# Fv variants against mitochondrial Rho GTPase 1-A-like (Percomorphaceae)

The target is mitochondrial Rho GTPase 1-A-like from Percomorphaceae, possibly a single domain of it.

Target sequence: PQLTCVSFLLQLKLSCIKALTRIFKITDLDNDGILNDNELNFFQRTCFNTPLAPQALEDVKNVVRRNMADGVKDNGLTLKGFLFLHTLFIQRGRHETTWTVLRRFGYDDDLELTQEYLFPM

Starting Fv, VH then VL, each numbered sequentially: VH: EVQLVESGGGLVQPGGSLRLSCAASGFTSGYYYTHWVRQAPGKGLEWVARINPAGGITRYADSVKGRFTISADTSKNTAYLQMNSLRAEDTAVYYCSRDYSQELGILGVWGQGTLVTVSS VL: DIQMTQSPSSLSASVGDRVTITCRASQDDVLLVAWYQQKPGKAPKLLIYSSTILKSGVPSRFSGSRSGTDFTLTISSLQPEDFATYYCQQDLDDGFTFGQGTKVEIK

A model of the two together, with the target as the first chain:
């Protein structure tokens, strides 16, 4: 499953980018292209059962701001910023972070939405 | 205030075992990886191991794989380093540290260290 | 297998000097580096994270930069309390790697 998301050069594959883009759009409740602090912490609690500490949230935005043009806008995370963070997690060997997110939003090991997720009964 | 306190260091013979503890206090709710970093007398820093907050995912330096095991007890806010088959080259001050930025490698909080001496 | 080659291994400088320490990554895909200061008998202290971001509470005379695989820590005006050993650190798939350290001695 780790290889489904990344290329040989440890960059996000298109299928993973598409999955993460869908997740970003679901999390972006007002569809303004920006995840604000409340949306980020709701997302964090949904995926990891704990919010980010306020200090950690600011440090994450600082890393994105310094390393990805247009990654932070209006003190929130853009799609570019969100994808950049997952690239960093994967490059740092923390694939489980990205896969925790993917599985929470219905993706299986092949980056396909599970039947239970698509067709809840 | 945030604090990490290591314990469990001491003198042990080659081939012996020790268990180090890293007790955390004062941290807000959050997703914190815990690391062990060691420093032999007069030498540089050497990363040893890390564990994710849930305790199921570990990584080890090649020099300790198969001999050391990192674990965590989230109910006690404590991480452990079980060191088996100890060798003279494992003699070091062992620090624990927390990566509080959710995988960005920001080791912003360190304990004061606990000395492990492996000697006949 | 990522290696961080730190240079120089030691240096001596006077108060007020500009000091530069370089850390070279063995691979192009190292994106972010942290810098630590360690005084004798003490735990390391984080100075810079993400190659360029100054940790809160660290004096502004410290700065970090990157050019390709070269990462640099600069002290713009060395102070007596800056006598210490400095380490760079990267975090990639196989775990953390520290440089071997640079000892800064005040003349």
């Amino acid at each position: 499953p780790q290889l489904t998301c990344v290329s040989f050069l440890l960059q996000l594959k298109l299928s993973c980018i598409k999955a993460l883009t869908r997740i970003f759009k679901i999390t972006d409740l007002d569809n303004d292209g920006i995840l604000n602090d409340n949306e980020l912490n709701f997302f964090q609690r949904t995926c990891f059962n704990t919010p980010l500490a306020p200090q950690a949230l600011e440090d994450v935005k600082n890393v994105v701001r310094r390393n990805m043009a247009d990654g932070v806008k209006d003190n929130g995370l853009t799609l570019k910023g969100f994808l950049f963070l997952h690239t960093l997690f994967i490059q740092r060997g923390r694939h489980e972070t990205t896969w925790t997110v993917l599985r929470r939003f219905g993706y299986d090991d092949d980056l396909e939405l599970t039947q239970e997720y698509l067709f809840p009964m | 205030e945030v604090q990490l306190v290591e314990s469990g260091g001491g003198l042990v013979q080659p081939g012996g075992s020790l268990r180090l503890s890293c007790a955390a206090s004062g941290f807000t709710s959050g997703y914190y990886y815990t690391h062990w970093v060691r420093q032999a007398p007069g030498k540089g820093l050497e990363w040893v191991a890390r564990i994710n907050p849930a305790g199921g995912i570990t990584r080890y330096a090649d020099s300790v794989k198969g001999r050391f095991t990192i674990s965590a007890d989230t109910s006690k806010n404590t991480a452990y380093l079980q060191m088996n088959s100890l060798r003279a080259e494992d003699t070091a001050v062992y620090y624990c540290s927390r990566d509080y930025s959710q995988e960005l490698g920001i080791l912003g909080v360190w304990g004061q260290g606990t000395l492990v001496t492996v000697s006949s | 297998d990522i290696q961080m080659t730190q240079s120089p291994s030691s240096l001596s400088a006077s108060v007020g000097d500009r000091v530069t320490i370089t850390c070279r990554a063995s691979q192009d895909d190292v994106l972010l580096v942290a810098w630590y200061q360690q005084k004798p008998g003490k735990a390391p202290k984080l100075l810079i994270y993400s190659s360029t971001i100054l940790k809160s509470g660290v004096p502004s005379r410290f700065s970090g930069s990157r050019s390709g695989t070269d990462f640099t820590l600069t002290i713009s005006s060395l102070q007596p309390e800056d006598f210490a050993t400095y380490y760079c650190q990267q975090d990639l798939d196989d775990g953390f790697t520290f440089g071997q350290g640079t000892k800064v001695e005040i003349k």

Every structure and every outcome on this page was computed; no affinity was measured, and whether any of these designs really binds is unknown.

## VH N52Y with VH E103L

VH N52Y (CDR-H2) and VH E103L (CDR-H3) were together predicted to be favorable for binding, and both were carried forward. N52 had made only marginal contact with target E96. Y52 packed against E96 and hydrogen-bonded to target T100. At 103, the glutamate had hydrogen-bonded to target T97 and lain against F89, R94 and T97; the leucine packed instead on target L52, V60 and F89. The binder also shifted on the target, so the two effects can't be separated. A likely reason for the gain at 103 is that an uncharged, greasy side chain suits these mostly hydrophobic neighbors better.

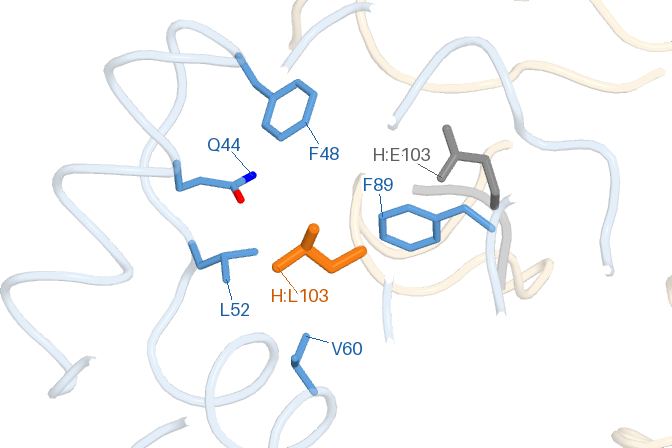
VH E103L near target Q44, F48, L52, V60 and F89, with the old side chain in gray, the new one in orange, the target's residues in blue, and the old binder laid onto the new pose. Here and below, any dashes link polar atoms that lie close in one sampled model; the text counts only contacts that most of the models share.

## VH Y52T with VL L92I

In terms of predicted binding, the variant with VH Y52T (CDR-H2) and VL L92I (CDR-L3) was a step backward from the running best, which kept Y52 and L92. T52 still touched target E96 but lost the hydrogen bond to T100. VL L92 had only grazed target Q91 and R92, and I92 grazed R92 alone. The pose moved again, and VH Y33 lost its contacts with E96. Threonine keeps a hydroxyl but has no aromatic ring, so the smaller side chain probably reached less of this surface.

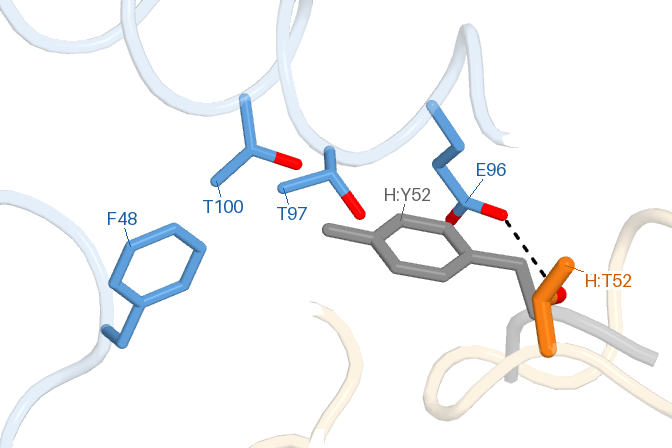
VH Y52T beside target F48, E96, T97 and T100.

## VH G105K with VL L31W

VH G105K (CDR-H3) and VL L31W (CDR-L1) were modelled as making the binder much less sticky toward the target, and neither was kept. The backbone of G105 had hydrogen-bonded to target R92. K105 bonded through its side chain to the backbone of R92 and packed on R92 and R94. VL position 31 made only slight contact before and after. The lysine gained contacts, yet it placed a positive charge among arginines, which may have cost more than the contacts returned.

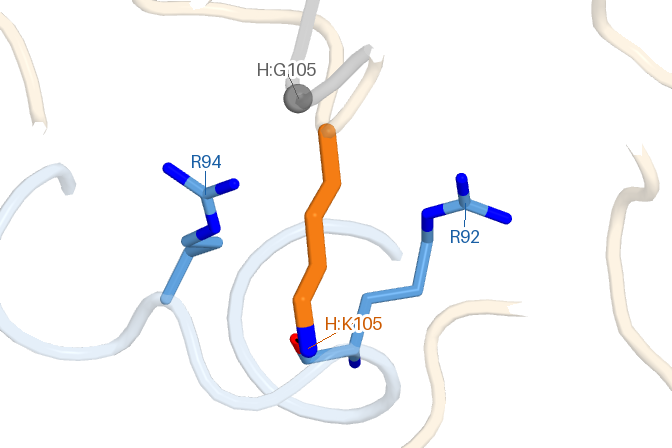
VH G105K beside target R92 and R94.

## VH Y52K with VH Y100T

Relative to the running best, VH Y52K (CDR-H2) and VH Y100T (CDR-H3) were predicted to weaken the association with the target strongly. Both tyrosines stayed in the running best. There, Y52 packed on target E96 and bonded to T100, while Y100 packed on target A56 and D59 and hydrogen-bonded to D59. The variant could not be placed with confidence, so its new contacts can't be read. Opposite charges alone might have favored lysine near E96, but both replacements gave up an aromatic ring, and that is the likelier source of the loss.

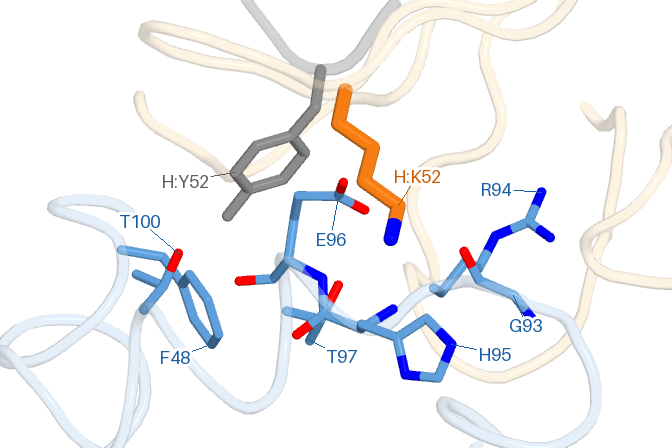
VH Y52K near target F48, G93, R94, H95, E96, T97 and T100, with the variant laid onto the earlier design's pose.

## VH Y33S with VH G105S

VH Y33S (CDR-H1) and VH G105S (CDR-H3) were together predicted to be highly unfavorable for binding, and the running best was unchanged. Y33 had packed on target R94 and E96 and hydrogen-bonded to both the side chain and the backbone of E96. G105 had supplied its backbone hydrogen bond to R92. No reliable pose came out for the variant. Serine is much smaller than tyrosine, so the packing at 33 was probably lost, though the share owed to G105S is unknown.

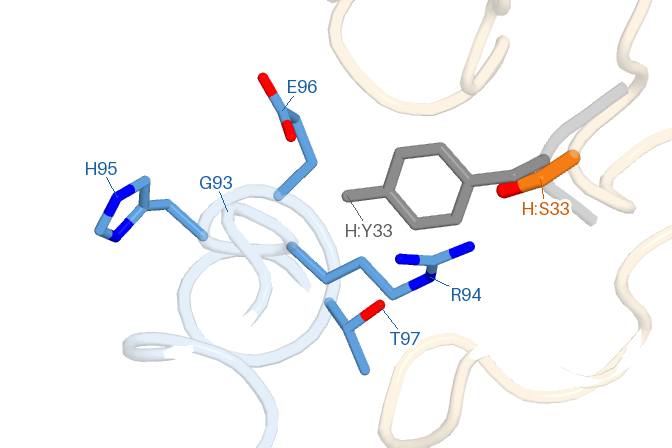
VH Y33S near target G93, R94, H95, E96 and T97, with the variant laid onto the earlier design's pose.

## VH Y33F with VL L92R

In terms of predicted binding, VH Y33F (CDR-H1) and VL L92R (CDR-L3) were a large step backward from the running best, and were dropped. Phenylalanine keeps the ring of Y33 but not the hydroxyl, so it can't form the side chain's hydrogen bonds to target E96. VL L92 had only brushed target Q91 and R92. The variant's pose was again uncertain. The missing hydroxyl is one plausible cause; a new arginine close to target R92 is another, and this pair can't tell them apart.

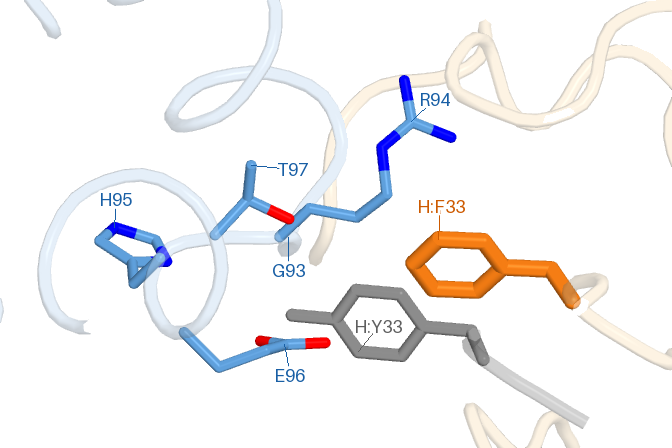
VH Y33F beside target G93, R94, H95, E96 and T97.

## VH Y52L with VL F96Q

VH Y52L (CDR-H2) and VL F96Q (CDR-L3) were predicted to leave the binder less sticky toward the target, so Y52 and F96 remained. L52 still packed on target E96 but could not replace the hydrogen bond to T100. VL F96 had packed on target R94, and Q96 made no lasting contact. VH Y33 and R50 also lost hydrogen bonds to the target's backbone, at E96 and G93. Leucine offers bulk without a polar group, which probably suits this mixed surface less well than tyrosine.

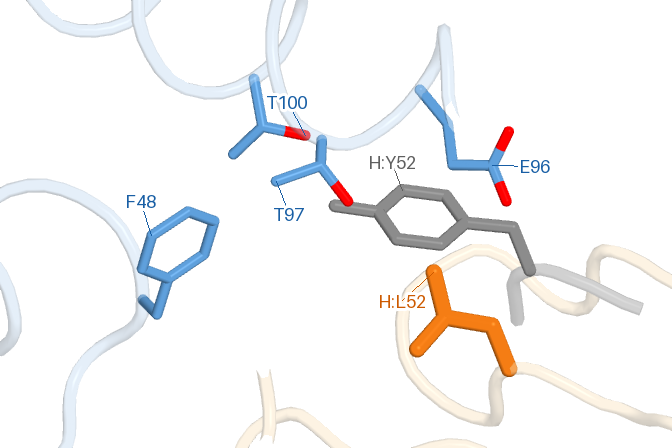
VH Y52L beside target F48, E96, T97 and T100.

## VH Y31L with VL S56N

Relative to the running best, VH Y31L (CDR-H1) and VL S56N (CDR-L2) were predicted to weaken the association with the target markedly, and neither was adopted. Y31 had packed on target F48 and T100; L31 kept only F48. VL S56 had hydrogen-bonded to target Q55 and packed on it, whereas N56 held no steady contact. The hydrogen bond from VH Y52 to T100 disappeared too. Leucine is smaller than tyrosine and lacks its hydroxyl, which may explain part of the drop.

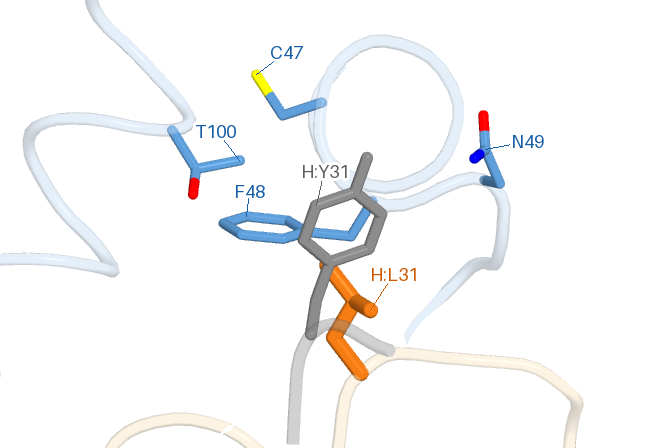
VH Y31L beside target C47, F48, N49 and T100.

## VH G55R with VL D94G

VH G55R (CDR-H2) and VL D94G (CDR-L3) were together predicted to be favorable for binding, and both joined the running best. Neither original residue had held a steady contact. R55 came close to target R103, a pairing of like charges that would not be expected to help by itself. G94 made slight contact with target Q91, R92 and G93, and the neighboring VL D93 now packed on target L10. These contacts don't clearly explain the gain, and the pair doesn't show which replacement mattered.

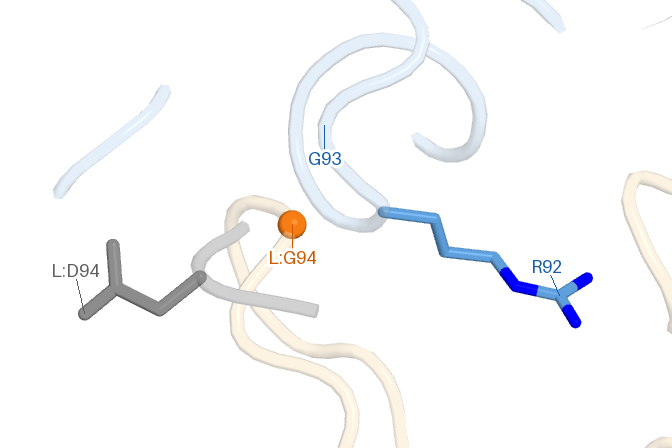
VL D94G beside target R92 and G93.

## VH Y31K with VH D99Q

In terms of predicted binding, VH Y31K (CDR-H1) and VH D99Q (CDR-H3) were a large step backward from the running best, which stayed as it was. Y31 had packed on target F48 and T100 and hydrogen-bonded to R104. D99 had formed a salt bridge with target R94. The variant's pose was too uncertain to show what replaced them. Both changes made the binder more positive near target arginines, a probable contributor to the loss.

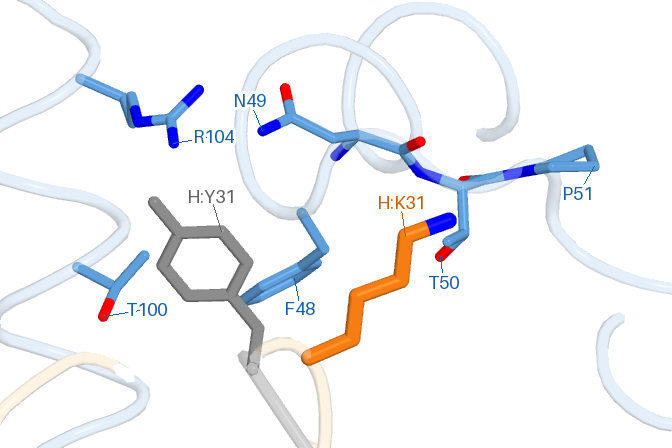
VH Y31K near target F48, N49, T50, P51, T100 and R104, with the variant laid onto the earlier design's pose.

## VH R50K with VH Y100D

VH R50K (CDR-H2) and VH Y100D (CDR-H3) were modelled as making the binder far less sticky toward the target, and were not carried forward. R50 had hydrogen-bonded to the backbone of target G93; K50 held nothing steadily. Y100 had packed on target A56 and D59 and bonded to D59, and D100 lost all of that. VL K55 picked up a salt bridge with target D59, evidently too little to compensate. Aspartate facing D59 sets like charges against each other, a likely part of the problem.

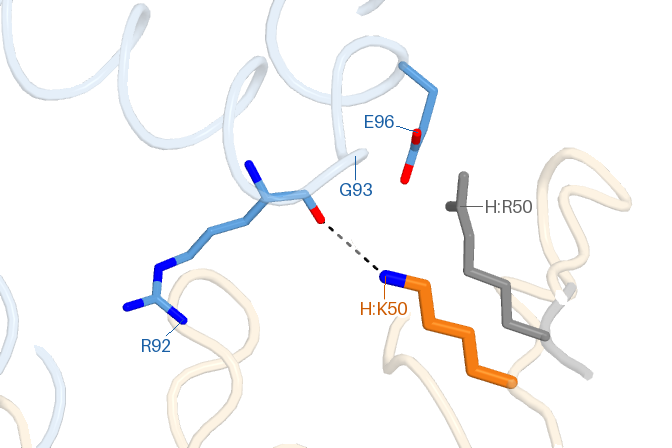
VH R50K beside target R92, G93 and E96.

## VH L103V with VH I106V

Relative to the running best, VH L103V and VH I106V, both in CDR-H3, were predicted to weaken the association with the target. The leucine and isoleucine were retained. L103 had packed on target V60 and F89; V103 touched both and added L85. I106 had made slight contact with target R92 and R94, and V106 with R94 only. The contacts alone don't account for the drop. Both replacements were smaller, so looser filling is possible but unproven.

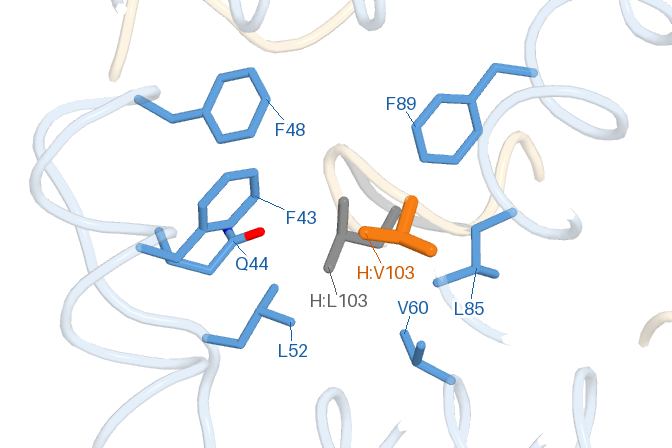
VH L103V beside target F43, Q44, F48, L52, V60, L85 and F89.

## VH T28S with VH Y31W

VH T28S and VH Y31W, both in CDR-H1, were together predicted to be highly unfavorable for binding, so T28 and Y31 stayed. W31 kept its packing on target F48 but lost T100 and the hydrogen bond to R104. T28 had only skimmed target T50, and S28 made no steady contact. Several VL contacts also went, including D93 on target L10 and F96 on R94. Tryptophan is aromatic but has no hydroxyl and is larger, so it was probably a poor stand-in for tyrosine here.

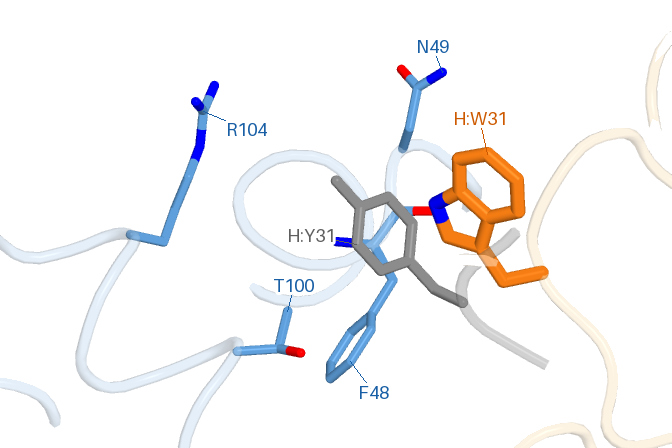
VH Y31W beside target F48, N49, T100 and R104.

## VL K55R with VL L92Y

In terms of predicted binding, VL K55R (CDR-L2) and VL L92Y (CDR-L3) were an improvement over the running best, and both were carried forward. Position 55 touched nothing steadily before or after. L92 had packed on target Q91, while Y92 packed on target L10. Elsewhere, VH L103 gained packing on target F48 and VL I53 on R66. Tyrosine's larger, aromatic side chain may suit L10, but the pair was never split.

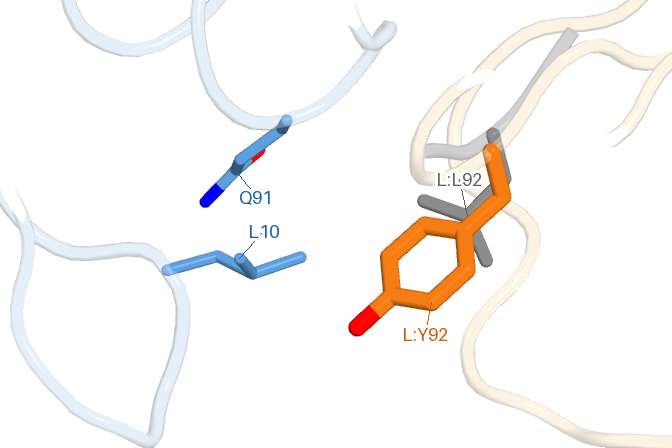
VL L92Y beside target L10 and Q91.

## The overall best

The last variant was the overall best, predicted to be far better than the starting Fv. It carried VH N52Y, G55R and E103L, and VL K55R, L92Y and D94G.

Final Fv, VH then VL: VH: EVQLVESGGGLVQPGGSLRLSCAASGFTSGYYYTHWVRQAPGKGLEWVARIYPARGITRYADSVKGRFTISADTSKNTAYLQMNSLRAEDTAVYYCSRDYSQLLGILGVWGQGTLVTVSS VL: DIQMTQSPSSLSASVGDRVTITCRASQDDVLLVAWYQQKPGKAPKLLIYSSTILRSGVPSRFSGSRSGTDFTLTISSLQPEDFATYYCQQDYDGGFTFGQGTKVEIK

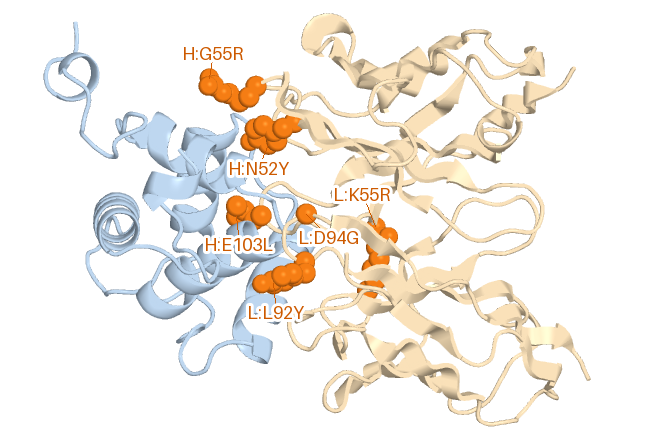
The whole final complex, with the target in pale blue, the binder in pale orange, and the side chains that differ from the start as orange spheres.

## What this target wants from a binder

The predictions favor tyrosines at VH 31, 33, 52 and 100, where a ring and a hydroxyl work together against target F48, D59, E96, T100 and R104. No substitute tried at these positions held up, whether it kept the ring, the bulk or neither, although every one was tested alongside a second replacement.

At VH 103, they favor a leucine against target F48, V60, L85 and F89. Glutamate and valine both belonged to weaker designs. VH L104 and VL I53 also pack around target V60 and V63, but were never varied.

Near target R92 and R94, the predictions favor acidic side chains such as VH D99 and VL D91, along with VH R50, which reaches the backbone of G93. VH G105 looks best left as glycine. Added positive charge here is a risk, as is a negative charge facing target D59. That caution isn't absolute, since VH R55 sits near target R103 in the best design.

At VL 92, tyrosine on target L10 is favored, with less certainty. The benefits of VH R55, VL R55 and VL G94 remain unexplained by their contacts, so they are weaker guides for a new design.